The target is a DUF6869 domain-containing protein from Falsigemmobacter.

Target sequence: MSSVIPRTLVATVLGVAPEALPPGDLPVGRLAARLLTFLSESFASEGASPHPEAWTFALYGTLVSDHPELALATLLEMTAQITRFEEAELIASGPLDEFLNAGSAPALLPRIEAAAQASPRFAFLLSGVSPEGSAGTPFWKAIRALGAAAPEPDDLEG

Starting nanobody, with residues numbered sequentially: QVQLVESGGGLVQPGGSLRLSCAASGSLSSNAIVGWYRQAPGEQRESVASMLGNLGADYADSVKGRFTISRDNAKNTVALQMNSLKPEDTAVYYCHAFDLRLGEVNHYWGQGTQVTVSS

Computed backbone of the complex, before any changes:
Amino acid sequence: MSSVIPRTLVATVLGVAPEALPPGDLPVGRLAARLLTFLSESFASEGASPHPEAWTFALYGTLVSDHPELALATLLEMTAQITRFEEAELIASGPLDEFLNAGSAPALLPRIEAAAQASPRFAFLLSGVSPEGSAGTPFWKAIRALGAAAPEPDDLEG
Amino acid sequence: QVQLVESGGGLVQPGGSLRLSCAASGSLSSNAIVGWYRQAPGEQRESVASMLGNLGADYADSVKGRFTISRDNAKNTVALQMNSLKPEDTAVYYCHAFDLRLGEVNHYWGQGTQVTVSS
Repeated sequence: MSSVIPRTLVATVLGVAPEALPPGDLPVGRLAARLLTFLSESFASEGASPHPEAWTFALYGTLVSDHPELALATLLEMTAQITRFEEAELIASGPLDEFLNAGSAPALLPRIEAAAQASPRFAFLLSGVSPEGSAGTPFWKAIRALGAAAPEPDDLEG
Repeated sequence: QVQLVESGGGLVQPGGSLRLSCAASGSLSSNAIVGWYRQAPGEQRESVASMLGNLGADYADSVKGRFTISRDNAKNTVALQMNSLKPEDTAVYYCHAFDLRLGEVNHYWGQGTQVTVSS
């Protein structure tokens, strides 16, 4: 599992030459932190407004479709970084919803299961997401089982 | 598109209870964050409660233990049960939904319903 997003992929999403970006690949932890900022500030704005970190949501969407293991790594980093219950809701409502309801997600089920076993927070977040299509698939039955076993976290404020 | 319509507001004595309801029409995601805000005269609008599915709910400190948010996805409704009401709870209450889609941020607001807590 890679801990970086290739510089060239970031450049493509931003519509710039790679040389216009800082040198080096984008660490997943930095993407996670900026995406969390985007989500939190977009929610707090109470109305639509351009956000300087909006590119993080676009990049994440590309990861979901084209590099789903990096999307999962980003989710796990976000899950580890949050301190407030509102942030858990934002992950579940946005990036986790997008990931679990993407066509690429079922192939990653073993990795999702391993992540849920290693992270009670991540397992809890799974419980918050509903399928956009059929709930009866083997994938969604597995997701519900992982979420149903998860205790509510006691280390988030709010 | 999504429309939110509140009901259940009114006049109530201190210590009383009200139940607000919000009907969502259109294609609101079941994964949207739903909530209630309120605005008292001369004040800024403030968050009261929010929730997402089975994750549970987040409440303003001033209402914890007295208010309960709930959602019925089958009926496409959001409710706020308000108990032990105080004069300080007097406000217009707004239903809110925050719906994230790939590349888009959407806030939906209802028109508001008046809650007045007075003897």

Every structure and outcome here is computed, by comparing predicted interfaces, and none is measured.

How would you characterise the predicted impact of changing the binder's serine 30 to asparagine, asparagine 54 to arginine and leucine 55 to phenylalanine? Ser30 in CDR1 grazes target Ser130. In CDR2, Asn54 grazes target Ser127, and Leu55 rests against Glu89, Phe124, Leu125 and Gly128.

The modelled complex is stabilised, and this mutant becomes the running best. Asn30 hydrogen-bonds with target Pro131 and Glu132, Arg54 bonds to Ser127, and Phe55 adds Phe85, Ala88 and Ala92 to leucine's partners. The ring probably fills this largely nonpolar patch better, though any of the substitutions could contribute.

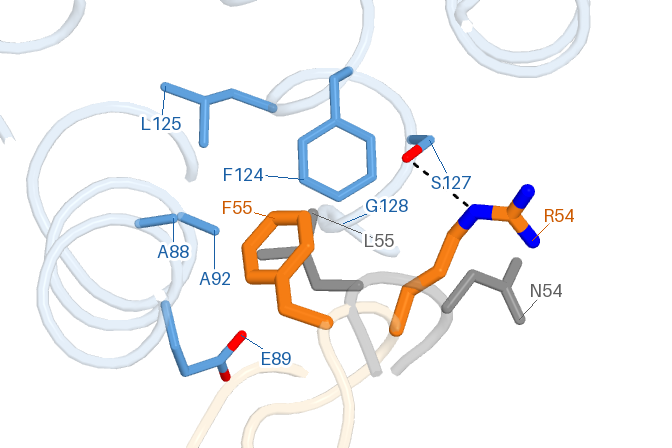
Leucine 55 to phenylalanine and asparagine 54 to arginine, with old side chains gray, new ones orange, and target residues including Glu89, Phe124 and Ser127 blue. Each close-up shows one of several predicted models, with close polar atoms joined by dashes; the description keeps to bonds found in a majority of the models.

Suppose glycine 56 to proline were introduced into CDR2, where the glycine has no lasting target contact. What would happen to binding?

It is predicted to improve, and the proline is carried forward. Pro56 only brushes target Phe85, Glu89 and Glu152, so its contacts explain little. Its restricted backbone may steady the loop beside binder Phe55.

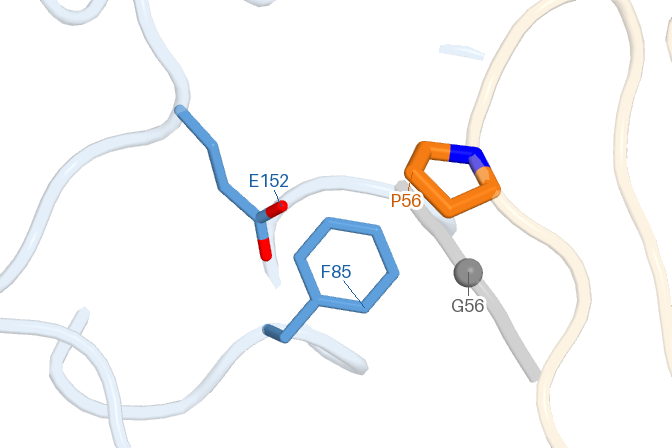
Glycine 56 to proline, with target Phe85 and Glu152.

Does combining asparagine 31 to serine with arginine 54 to phenylalanine disrupt association? Asn31 in CDR1 hydrogen-bonds with target Ser93, Asp97, Ser130 and Glu132. Arg54 now shares a backbone bond with target Gly128 and lies against Arg144.

Yes, predicted association is severely disrupted, and the pose shifts. Ser31 keeps only the backbone bond to target Ser93 and contact with Asp97, while Phe54 merely skims Ser127. Binder residues 29 and 30 also lose their bonds. Serine may be too short to sustain this network, but the substitution at 54 could share the blame.

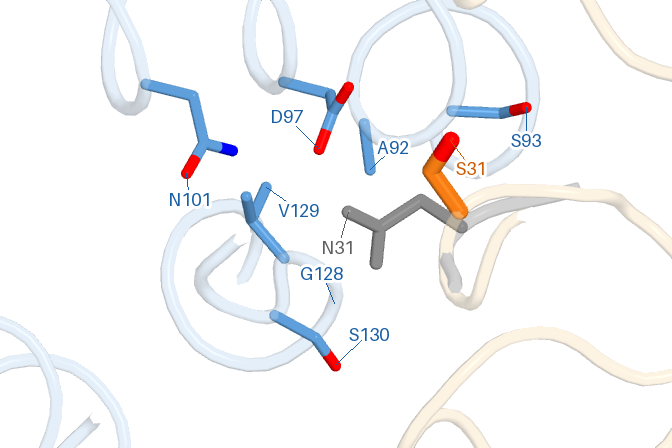
Asparagine 31 to serine, with target Ser93, Asp97, Val129 and Ser130.

Relative to the running best, is a mutant with asparagine 30 to methionine, arginine 54 to serine and histidine 107 to leucine tighter or looser? Asn30 bonds to target Pro131 and Glu132, and Arg54 to Gly128. His107 in CDR3 bonds to the target's Ser42 backbone and contacts Phe43, Glu46 and Gly47.

Looser, by prediction. Met30 simply leans on target Ser130, Ser54 bonds to the Ser127 backbone, and Leu107 retains only Glu46. Nonpolar side chains at 30 and 107 cannot donate hydrogen bonds to the target's backbone, which plausibly contributes.

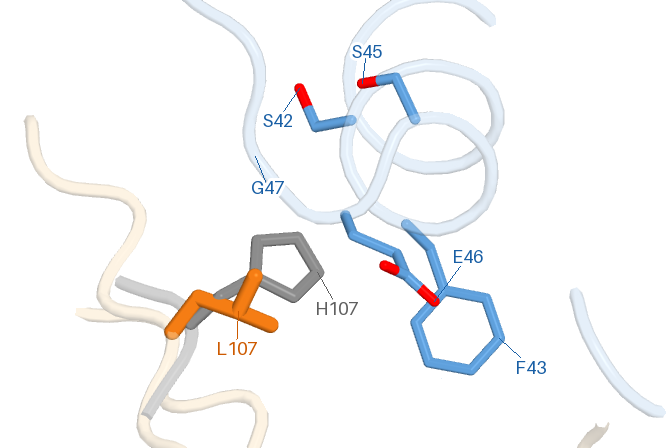
Histidine 107 to leucine, with target Ser42, Phe43, Glu46 and Gly47.

Does a mutant with serine 29 to arginine, leucine 52 to phenylalanine and proline 56 to arginine retain less affinity than the running best? Ser29 in CDR1 bonds to target Glu132, Leu52 in CDR2 contacts Glu89, Ala92 and Ser93, and Pro56 sits lightly near Phe85.

No, its computed affinity is about the same, and the running best stands. Arg29 forms a salt bridge with target Asp97, Arg56 forms one with Glu152, and Phe52 additionally reaches Gly128. However, binder Arg101 loses its bridge to target Glu132. Gains and losses may cancel, and exposed charge pairs often add little because water competes for them.

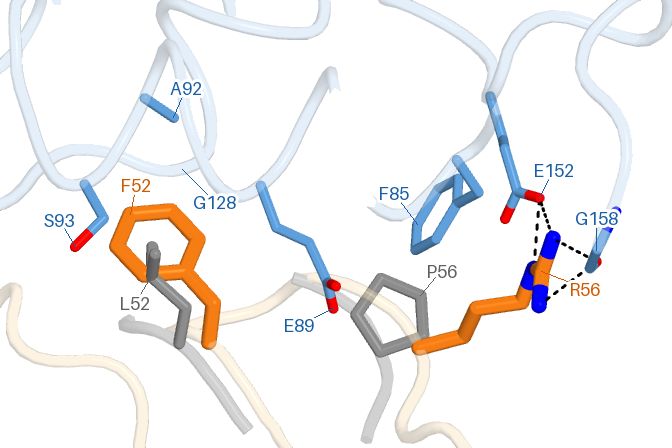
Leucine 52 to phenylalanine and proline 56 to arginine, with target Glu89, Gly128 and Glu152.

What impact would you expect asparagine 31 to proline to have on the bound state? This asparagine links target Ser93 and Asp97 to the loop carrying Ser130 and Glu132.

The modelled complex is greatly destabilised. Pro31 touches target Ser93 and Asp97 without hydrogen bonds, and binder residues 29 and 30 again lose theirs. Proline has neither a polar side chain nor a backbone NH. This lone substitution, consistent with the serine mutant, suggests that Asn31 organises CDR1's grip.

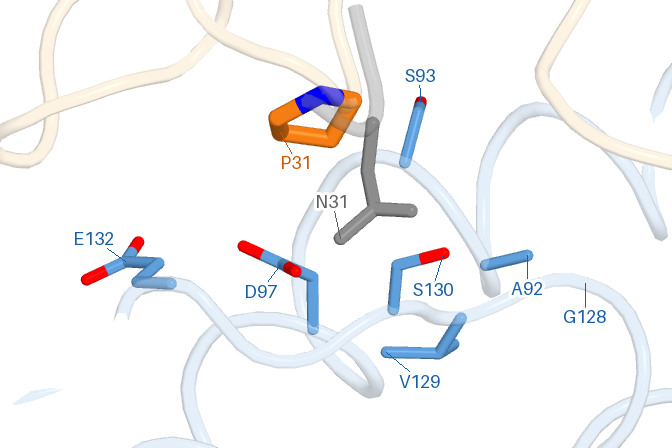
Asparagine 31 to proline, with target Ser93, Asp97, Ser130 and Glu132.

Suppose the binder received leucine 52 to histidine and phenylalanine 98 to asparagine. How would binding respond? Leu52 lies against target Glu89, Ala92 and Ser93, and Phe98 in CDR3 against Ser42, Phe43 and Leu90.

It is expected to weaken. His52 gains a hydrogen bond to target Glu89 but leaves the other partners, and Asn98 scarcely reaches Phe43. Losing aromatic cover over the target's hydrophobic Phe43 and Leu90 is a likely cost, although this mutant cannot separate the substitutions.

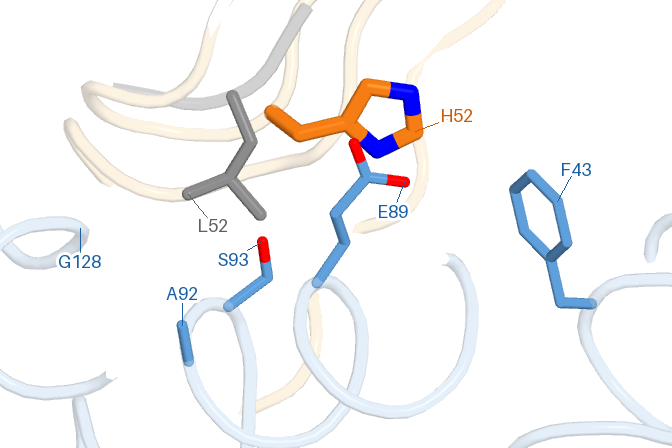
Leucine 52 to histidine, with target Glu89, Ala92 and Ser93.

Do asparagine 30 to serine and phenylalanine 55 to isoleucine disrupt association? Asn30 holds target Pro131 and Glu132, while Phe55 fills the patch around Phe85, Ala92, Phe124 and Leu125.

Yes, predicted association suffers. Ser30 only grazes target Ser130, and binder residues 29 and 31 lose their bonds to Glu132. Ile55 touches target Ala88 but misses Ala92 and Leu125. Both smaller side chains seem to lack the necessary reach.

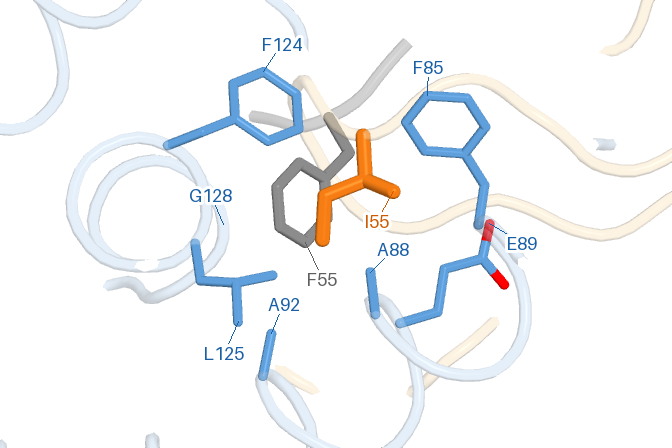
Phenylalanine 55 to isoleucine, with target Phe85, Ala92, Phe124 and Leu125.

Would serine 29 to alanine with isoleucine 33 to glycine make a tighter or a looser binder than the running best? Ser29 bonds to target Glu132, and Ile33, also in CDR1, nestles among Phe43, Glu89, Leu90 and Ser93.

Far looser, in the prediction. Ala29 has no persistent contact, Gly33 hardly meets target Ser93, and binder Asn30 and Asn31 lose part of their hold on the target loop. Removing isoleucine probably leaves a hydrophobic gap and loosens CDR1, though the missing serine hydroxyl may matter too.

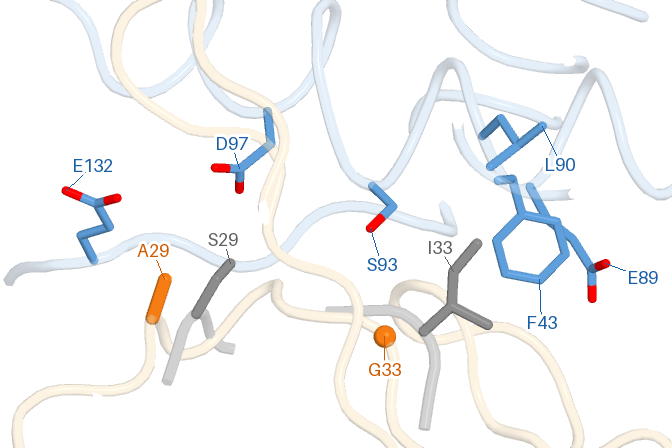
Isoleucine 33 to glycine and serine 29 to alanine, with target Phe43, Leu90, Ser93 and Glu132.

Does the mutant carrying leucine 52 to alanine and aspartate 58 to lysine retain less affinity than the running best? Leu52 touches target Glu89, Ala92 and Ser93, whereas Asp58, also in CDR2, has no steady partner.

No, it is predicted to hold more, and it becomes the running best. Ala52 keeps only target Glu89, while Lys58 lies against Phe85 and bonds to the Gly158 backbone. Binder Phe55 regains target Ala88. A positive charge plausibly suits this acidic neighbourhood better than aspartate, and bulk at 52 appears dispensable, but neither substitution is tested alone.

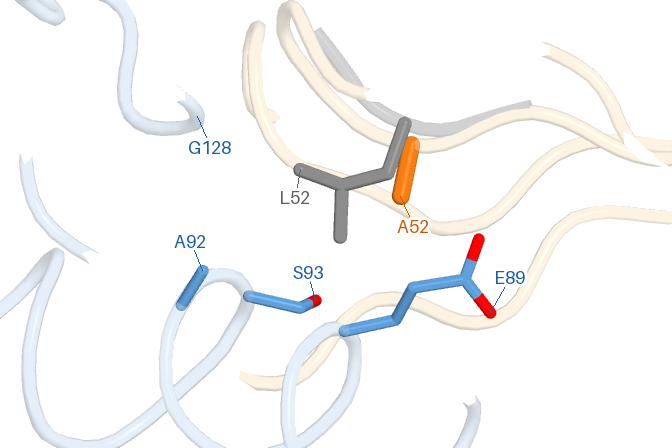
Leucine 52 to alanine, with target Glu89, Ala92 and Ser93.

How would you characterise the combined impact of phenylalanine 55 to tyrosine, phenylalanine 98 to leucine and leucine 100 to asparagine? Phe55 occupies the target's Phe124 patch. In CDR3, Phe98 covers target Ser42, Phe43 and Leu90, and Leu100 meets Leu39, Phe57 and Gly94.

The computed bound state is destabilised. Tyr55 keeps most contacts and bonds to the target's Leu125 backbone. Leu98 retains only target Phe43, and Asn100 trades its packing for bonds to Leu90, Ser93 and Gly94. The new hydrogen bonds apparently fail to repay the lost hydrophobic contact, so tyrosine itself may not be at fault.

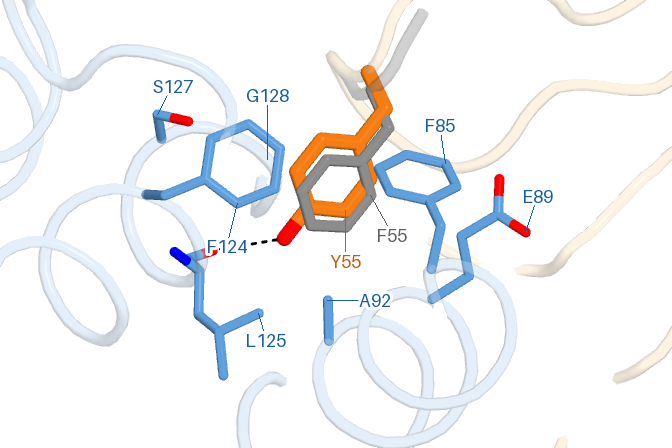
Phenylalanine 55 to tyrosine, with target Phe85, Phe124 and Leu125.

Suppose valine 105 to tyrosine were introduced into CDR3, where the valine touches target Phe38 and Ser42. What would happen to binding?

Little change is predicted, so valine stays. Tyr105 keeps target Phe38, gives up Ser42, reaches Ala54 and bonds to the His51 backbone. The position seems to accommodate extra bulk without rewarding it.

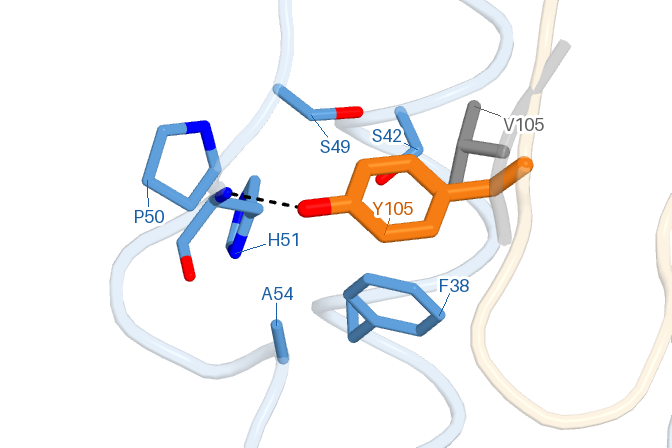
Valine 105 to tyrosine, with target Phe38, Ser42, His51 and Ala54.

Does pairing phenylalanine 55 to asparagine with arginine 101 to tyrosine disrupt association? Phe55 spans the patch from target Phe85 to Leu125, and Arg101 in CDR3 forms a salt bridge with Glu132.

Yes, modelled association is weaker. Asn55 keeps only target Glu89 and Gly128, while Tyr101 lies against Asp97 and Glu132 with no charge to pair. Either the vacated nonpolar patch or the lost bridge could be responsible.

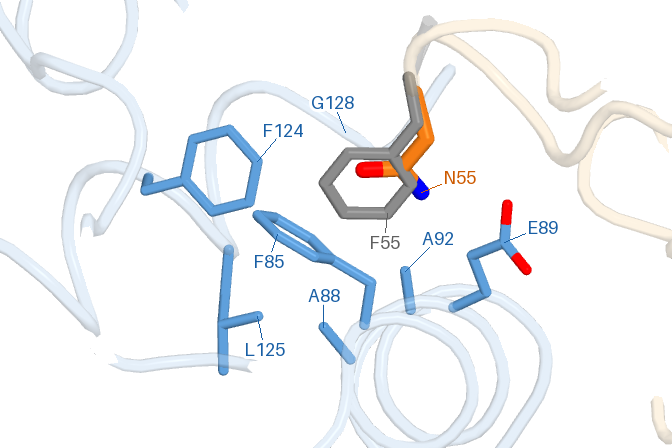
Phenylalanine 55 to asparagine, with target Phe85, Glu89, Phe124 and Gly128.

Compared with the running best, is a mutant with alanine 52 to serine, arginine 54 to asparagine and valine 105 to alanine tighter or looser? Ala52 touches target Glu89, Arg54 bonds to Gly128 beside the like-charged Arg144, and Val105 contacts Phe38 and Ser42.

Neither; predicted affinity roughly matches, and the running best is kept. Ser52 makes only faint contacts, and Ala105 retains target Phe38. Asn54 preserves the backbone bond to target Gly128 and adds bonds to Val129 and Ser130. That shared backbone bond may matter more than arginine's charge.

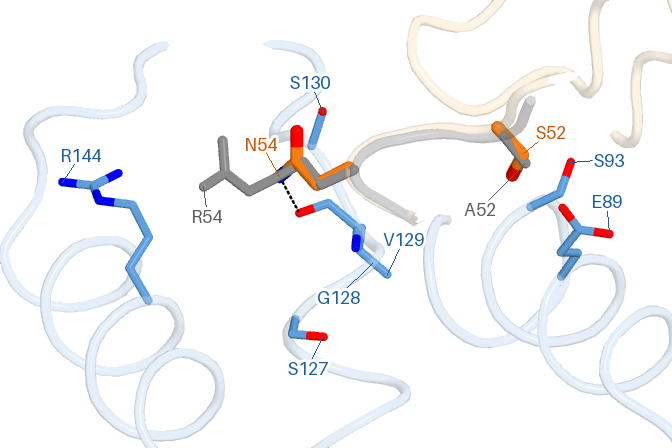
Arginine 54 to asparagine and alanine 52 to serine, with target Glu89, Gly128, Val129 and Ser130.

Does a mutant with serine 29 to histidine and lysine 58 to tryptophan retain less affinity than the running best? Ser29 bonds to target Glu132, and Lys58 contacts Phe85 and bonds to Gly158.

Yes, it is predicted to retain less. His29 keeps the bond to target Glu132 and adds one to the Ser93 backbone, but Trp58 barely reaches Gly158. Losing lysine's charge and flexible reach is the likelier cause, though it is not isolated.

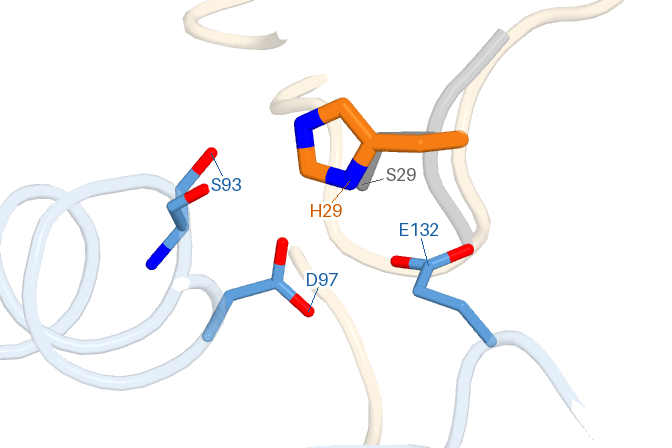
Serine 29 to histidine, with target Ser93, Asp97 and Glu132.

The overall best carries serine 30 to asparagine, leucine 52 to alanine, asparagine 54 to arginine, leucine 55 to phenylalanine, glycine 56 to proline and aspartate 58 to lysine. It is predicted to bind far better than the starting nanobody, with a confidently modelled interface.

Its sequence: QVQLVESGGGLVQPGGSLRLSCAASGSLSNNAIVGWYRQAPGEQRESVASMAGRFPAKYADSVKGRFTISRDNAKNTVALQMNSLKPEDTAVYYCHAFDLRLGEVNHYWGQGTQVTVSS

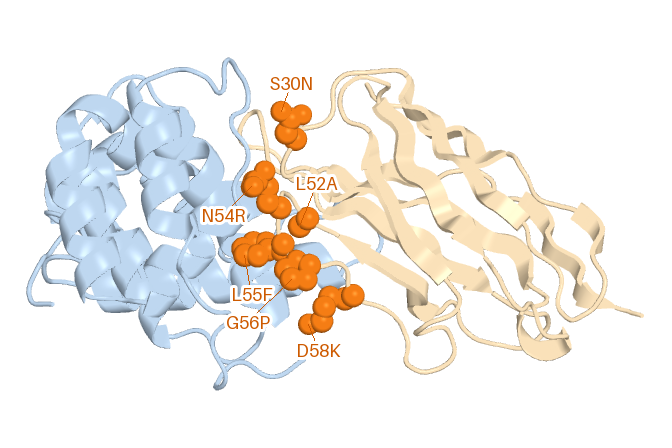
The whole final complex, with the target pale blue, the binder pale orange and side chains that differ from the start as orange spheres.

Against this target, the predictions favor a polar CDR1 network, with binder Asn31 and Asn30 bonding to target Ser93, Asp97 and the loop from Ser130 to Glu132. They also favor hydrophobic cover: binder Ile33 and Phe98 over target Phe43 and Leu90, Leu100 against Leu39 and Phe57, and Phe55 between Phe85 and Phe124. Binder Pro56 helps, and the preferred design has Lys58 and Arg101 near acidic target surfaces and His107 bonding to the target's Ser42 backbone. Binder positions 52 and 105 appear tolerant of size, while 54 seems to accept arginine or asparagine.

The clearest thing to avoid is proline at binder position 31. Evidence from combined substitutions also argues against shortening the CDR1 asparagines, shrinking the hydrophobic side chains at 33, 55 and 98, or trading nonpolar packing for extra hydrogen bonds.